The target was PaaI, a bacterial acyl-coenzyme A thioesterase. Its binding site centered on a stretch of β-strand, against which a 72-residue helical minibinder was modelled.

Target sequence: MKDPFMAHLGFAVLHLAPGEAVVAGEVGEAHLNLHGTAHGGFLYALADSAFALASNSRGPAVALSCRMDYFRPLALGARVEARAKEVNLSRRTATYEVEVVAEGKKVALFIGTVFRLGGEAA

Starting binder sequence: SNSYKKLIRRYSKNPEVQMLAAVAIEQAEGMSKKQQERLLADVVAYLRKNFSPSFTKEFAKIYRAYLKAEAQ

In silico complex, binder last:
């Protein structure tokens, strides 16, 4: 799936299946905060991308709410993965957990809920 | 373009392989050759950790066939 925002940030989709997605990124100089570590917005965008792919694999959906907790900083050059999985699926809503992992460690956790627009993914 | 969909169906009957191949090819459109090779390497590395060797091989065969077709 080609998304201009994901392409701009250098994200790559490594896996996509019904209710599941994995997106990878690498922390570049343009992605740093004032402290020289990965910007929270960059990591949020990575998690949000995996969430969007996982949720829209079930048909069109729009984000209703999202929350992210950050556990540890990441340095320039770190490779990072966002791993989305479906934790609840109903007629009108679905909820996804997205683990953000780097160097074998969980660096953030994202929870997102979508409003489903009534279609099914084929 | 839609020509890659026929290529995918020719190489695999597994819908999970087909979906992932389509996703990879759609990402690869507009990438440089170097970027396309890096994408292949990254996806294969993930698949080798999480999927069967035959799944991984099937995916890689499709993606490489796409790259060869685009080079012509």
């Amino acid at each position: 799936m080609k998304d201009p925002f994901m392409a701009h940030l250098g994200f790559a989709v490594l896996h996509l299946a019904p209710g599941e997605a994995v997106v990878a990124g690498e922390v570049g100089e343009a992605h740093l905060n004032l402290h020289g570590t990965a910007h929270g917005g960059f990591l949020y965008a990575l998690a949000d991308s995996a969430f969007a792919l996982a949720s829209n694999s079930r048909g069109p959906a729009v984000a209703l709410s999202c929350r992210m907790d950050y556990f540890r900083p990441l340095a320039l050059g770190a490779r990072v993965e966002a791993r989305a999985k479906e934790v609840n699926l109903s007629r009108r809503t679905a909820t996804y957990e997205v683990e953000v992992v780097a160097e074998g460690k969980k660096v953030a956790l994202f929870i997102g809920t979508v409003f489903r627009l009534g279609g099914e993914a084929a | 373009s839609n020509s890659y969909k026929k290529l995918i169906r020719r190489y695999s009957k597994n819908p999970e392989v087909q979906m992932l191949a389509a996703v990879a090819i759609e990402q690869a459109e507009g990438m440089s050759k170097k970027q396309q090779e890096r994408l292949l390497a990254d996806v294969v590395a993930y698949l080798r950790k999480n999927f069967s060797p035959s799944f991984t091989k099937e995916f890689a065969k499709i993606y490489r066939a796409y790259l060869k077709a685009e080079a012509q």

All structures and binding outcomes here were computed, and none was tested by experiment.

From the binder's second helix, Met19, Leu20, Val23 and Gln27 lay along target Val13, His15 and Leu16. From its third, Val43 and Tyr46 covered target Leu14, His15 and Val22, while Arg38 and Asp42 formed salt bridges with target Glu26 and Arg79, respectively. Each step mutated the best binder so far, called the template, and was judged against it.

## Step 1: M19F/L20R/Q27W

Binder Met19 and Leu20 rested on target Leu16 and His15, and Gln27 hydrogen-bonded to the backbone of target Val13. In predicted binding, the M19F/L20R/Q27W variant was impaired. It could not be placed reliably. Bulkier side chains may have crowded the strand, but no single mutation could be blamed.

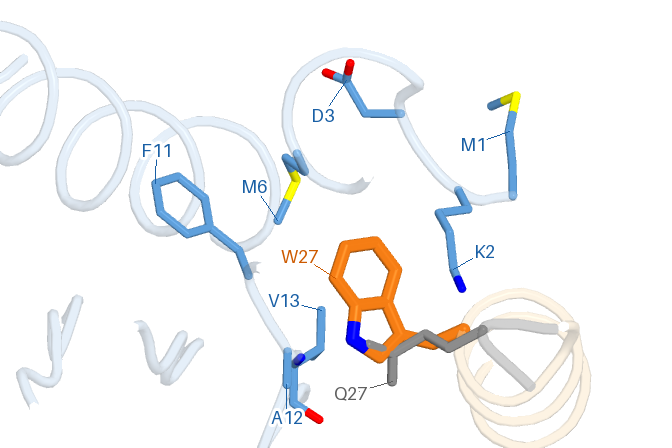
Q27W near target Met6, Phe11 and Val13, with the old side chain gray, the new one orange and target residues blue. Here and below, any dashes link polar atoms that lie close in one sampled model; the discussion ignores those that don't recur across predictions.

## Step 2: Q27L

This mutation changed only Gln27, the binder's link to the target Val13 backbone. The verdict on Q27L was poorer predicted binding. No dependable complex emerged. A leucine side chain cannot form hydrogen bonds, so this template probably relied on that link.

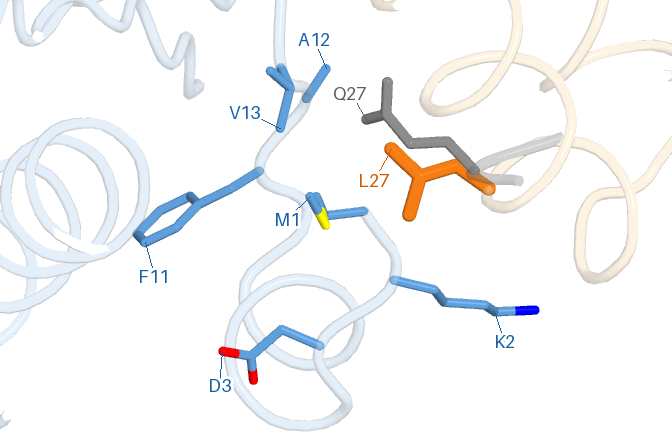
Q27L overlaid on the template's pose, near target Phe11, Ala12 and Val13.

## Step 3: E26T

Binder Glu26 only grazed target Met1. According to the model, E26T probably lowered affinity. The variant's position was uncertain, and so faint a contact did not explain the loss.

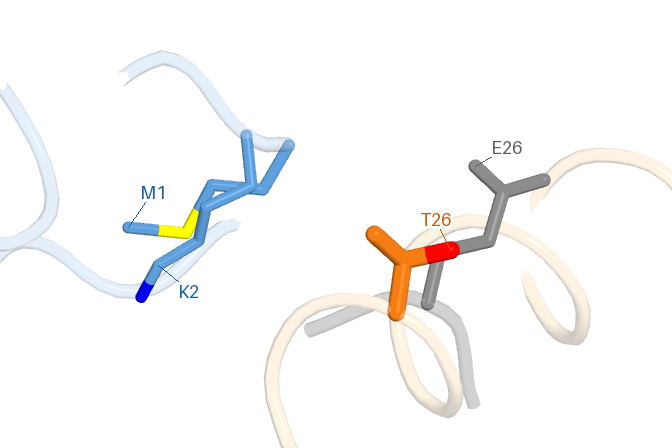
E26T beside target Met1 and Lys2.

## Step 4: N2E/A24N/L39T

Binder Asn2 and Ala24 had no lasting target contacts, and Leu39 merely brushed target Ala12. Taken together, N2E/A24N/L39T was predicted to help binding greatly, and the variant became the template.

Binder Asn24 now packed against target Val13 and hydrogen-bonded to its backbone, Thr39 settled on target Ala12, and Glu2 stayed out of the interface. Binder Gln27 left Val13 for target Met6, while binder Leu20 reached Val13 and binder Glu29 paired with target Lys2. Asparagine may have anchored the strand better than glutamine had, although no mutation was tested alone.

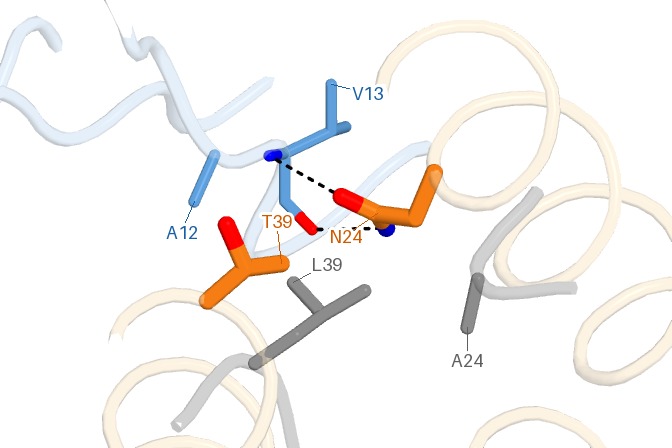
A24N and L39T with target Ala12 and Val13.

## Step 5: M31F

Met31, in a binder loop, lay against target Ala7 and Gly10. In modelled binding, the M31F variant was severely impaired. Phenylalanine touched the same residues, so the contacts offered no explanation; perhaps a rigid ring fitted them less well than flexible methionine.

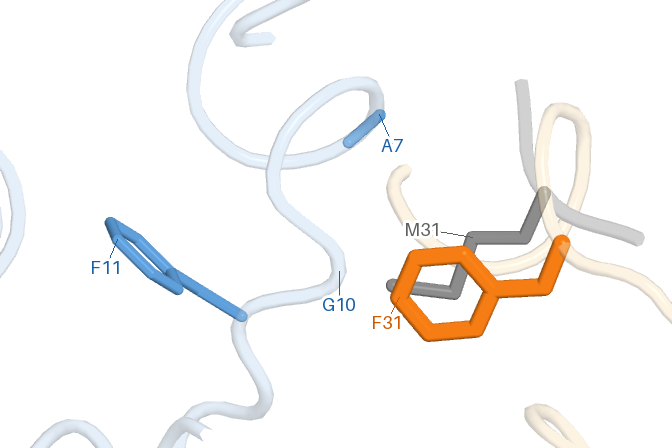
M31F with target Ala7, Gly10 and Phe11.

## Step 6: L20Q/E26K/R38Y

Binder Leu20 covered target Val13 and His15, and binder Glu26 skimmed target Met1 and Lys2. Binder Arg38 bridged to target Glu26 while lying against the like-charged target Arg79. The net result of L20Q/E26K/R38Y was much poorer predicted binding.

Gln20 hydrogen-bonded to target His15 and the Leu14 and Leu16 backbone, Lys26 remained peripheral, and Tyr38 made no steady contact. Other contacts shifted, and binder Glu29 lost target Lys2. The new hydrogen bonds apparently could not repay the lost salt bridges and nonpolar packing.

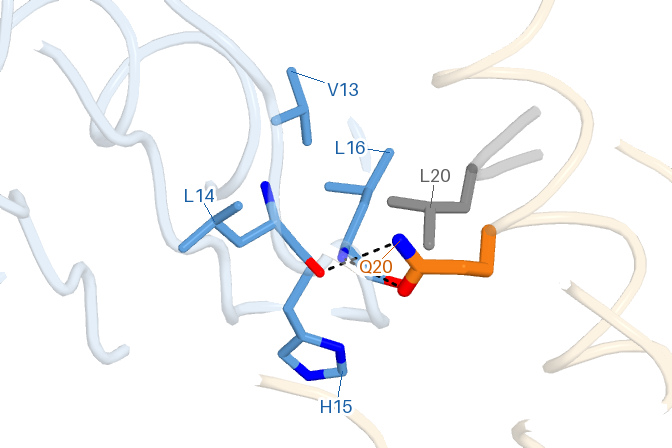
L20Q along target Val13, Leu14, His15 and Leu16.

## Step 7: Y46N

Binder Tyr46 lay across target Leu14 and His15. By the model's estimate, Y46N probably reduced affinity. Asparagine still touched Leu14 and gained a hydrogen bond to its backbone, but lost His15. The ring's broad coverage seemed more valuable than the added bond.

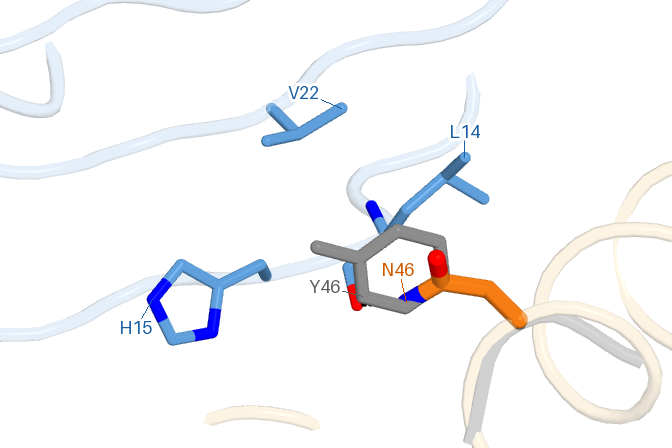
Y46N with target Leu14, His15 and Val22.

## Step 8: Y46I

Isoleucine next replaced the same tyrosine over target Leu14 and His15. As for Y46I, it was predicted to hurt binding badly. No convincing arrangement was found, suggesting that hydrophobicity could not substitute for the ring's reach and shape.

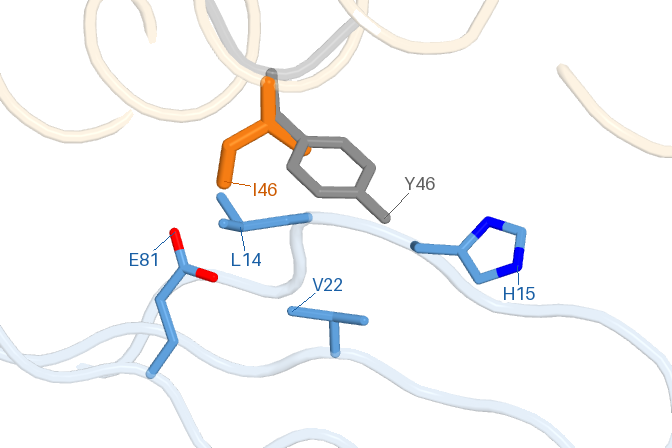
Y46I superimposed on the template's pose, near target Leu14, His15, Val22 and Glu81.

## Step 9: E29D

Binder Glu29 formed a salt bridge with target Lys2. In computed binding, the E29D variant was essentially unchanged. Aspartate kept the bridge, so the shorter acid apparently sufficed. The template retained glutamate.

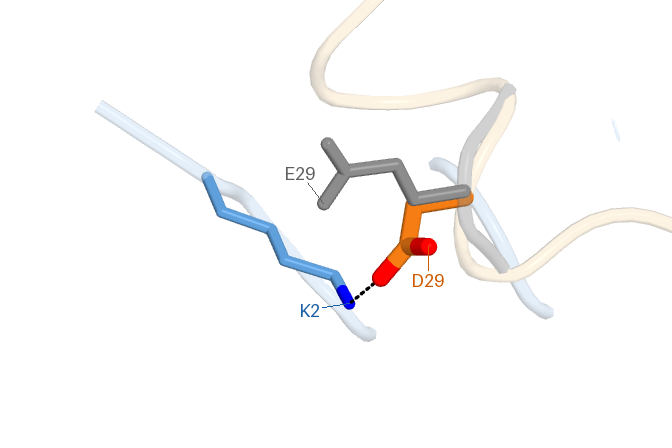
E29D beside target Lys2.

## Step 10: L20F/N24T/Y46M

Binder Leu20, Asn24 and Tyr46 together held target Val13 through His15, with Asn24 bonding to the backbone. The verdict on L20F/N24T/Y46M was far poorer predicted binding. The variant had no trustworthy placement. Threonine may have been too short to keep the hydrogen bond, but either packing change could also have contributed.

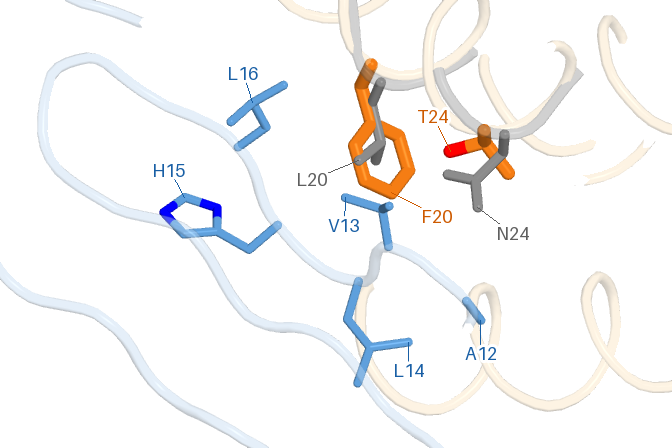
L20F and N24T overlaid on the template's pose, along target Ala12 through Leu16.

## Step 11: M19T/M31F/R38L

Binder Met19 touched target Leu16, Met31 met target Ala7 and Gly10, and Arg38 paired with target Glu26. According to the model, M19T/M31F/R38L probably lowered affinity sharply. New contacts could not be assigned. M31F had been damaging alone, so the cost of the other mutations remained unknown.

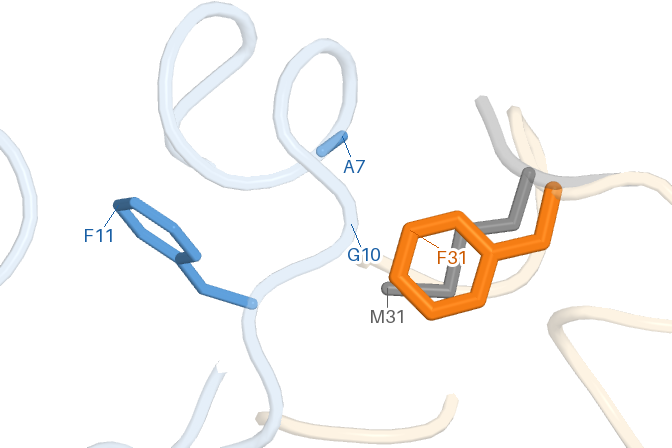
M31F near target Ala7, Gly10 and Phe11.

## Step 12: E26V

Binder Glu26 made only glancing contact with target Met1 and Lys2. The E26V mutation was expected to hurt binding greatly. Valine packed against Lys2, which did not account for the decline. Lost charge attraction or the low helix propensity of a β-branched residue might explain both this result and that of E26T.

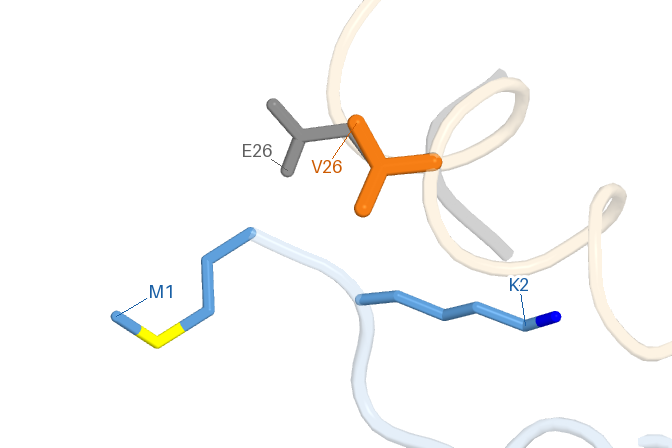
E26V with target Met1 and Lys2.

## Step 13: Q27L

In this template, binder Gln27 leaned on target Met6. In predicted binding, the Q27L variant was improved, and it became the template.

Leucine nestled against target Asp3, Met6 and Ala7. The same mutation had been unfavorable in step 2, when glutamine supplied the hydrogen bond to target Val13. With binder Asn24 now filling that role, position 27 was probably free to specialize in nonpolar packing.

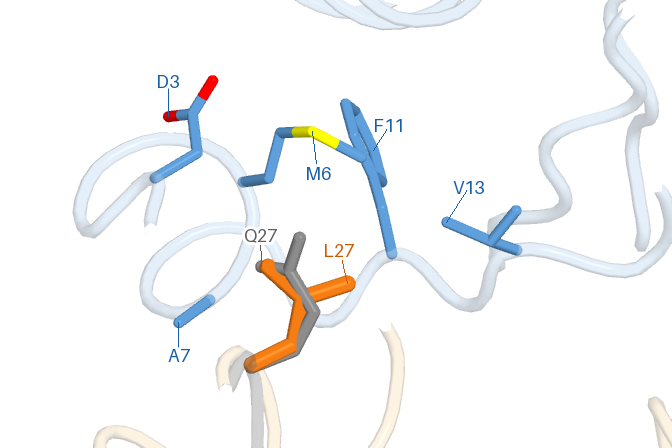
Q27L with target Asp3, Met6 and Ala7.

## Step 14: E26V

With Leu27 in place, binder Glu26 touched target Met1 and hydrogen-bonded to the backbone of Met1 and Lys2. The result of E26V was much poorer modelled binding. No reliable complex was obtained. A valine side chain could not make those bonds, which plausibly added to its earlier drawbacks.

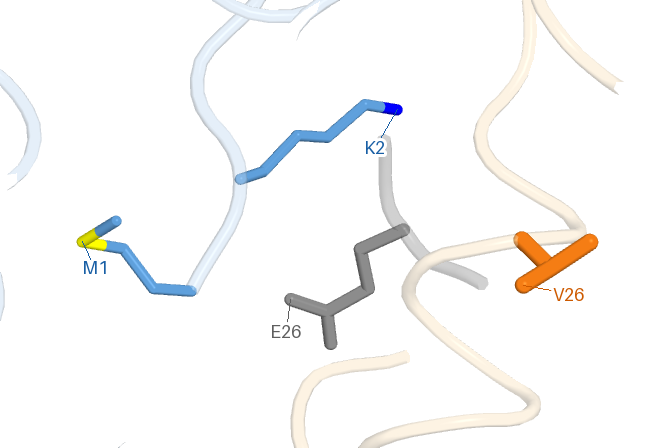
E26V superimposed on the template's pose, beside target Met1 and Lys2.

## Step 15: N24E/G30N/M31F

Binder Asn24 bonded to target Val13, Gly30 grazed target Ala7, and Met31 covered target Ala7 and Gly10. By the model's estimate, N24E/G30N/M31F probably reduced affinity steeply. The binding geometry was unresolved. The variant combined the unfavorable Phe31 with replacement of the backbone anchor, and the effects could not be separated.

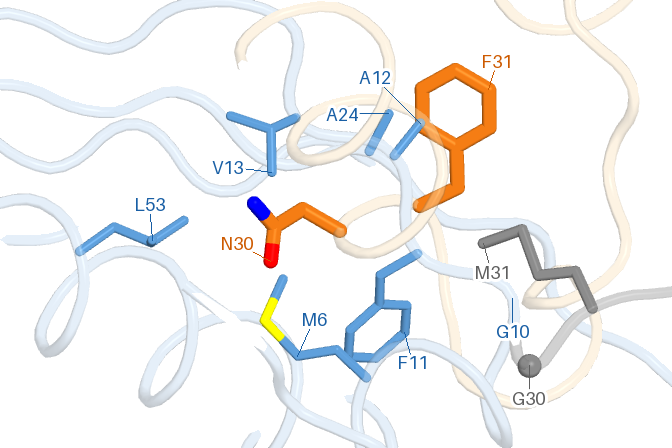
M31F and G30N overlaid on the template's pose, near target Met6, Gly10 and Phe11.

## Step 16: F51K

Phe51, in a binder loop, scarcely reached target His15. As for F51K, it was predicted to help binding, and it was kept. Lysine touched His15 just as lightly, leaving the gain unexplained by contacts. A charged side chain may simply have suited a position at the rim.

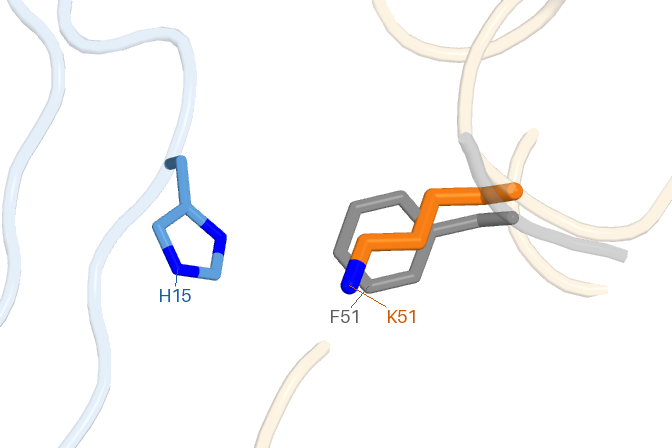
F51K beside target His15.

## What the target favored

The best design carried N2E/A24N/Q27L/L39T/F51K. Its interface was modelled with confidence, and its predicted binding was far better than that of the starting binder.

Final binder sequence: SESYKKLIRRYSKNPEVQMLAAVNIELAEGMSKKQQERTLADVVAYLRKNKSPSFTKEFAKIYRAYLKAEAQ

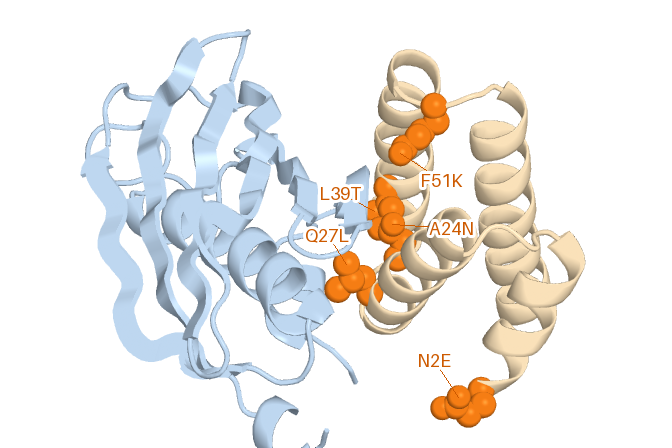
The final complex, with the target pale blue, the binder pale orange and side chains that differ from the start as orange spheres.

The predictions favored a binder that covered target Val13 through Leu16 with largely nonpolar side chains: Met19, Leu20, Val23, Val43 and the ring of Tyr46. Within that patch, binder Asn24 hydrogen-bonded to the strand's backbone, and Thr39 sat on target Ala12. With that anchor present, they preferred leucine at binder position 27 and methionine at 31 against target Met6, Ala7 and Gly10. At the edges, acidic binder residues Glu26 and Asp42 met target Lys2 and Arg79, and lysine outperformed phenylalanine at binder position 51.

The predictions disfavored phenylalanine at binder position 31, threonine or valine at 26, asparagine or isoleucine at 46, and removal of the hydrogen bond to target Val13 unless another residue supplied it.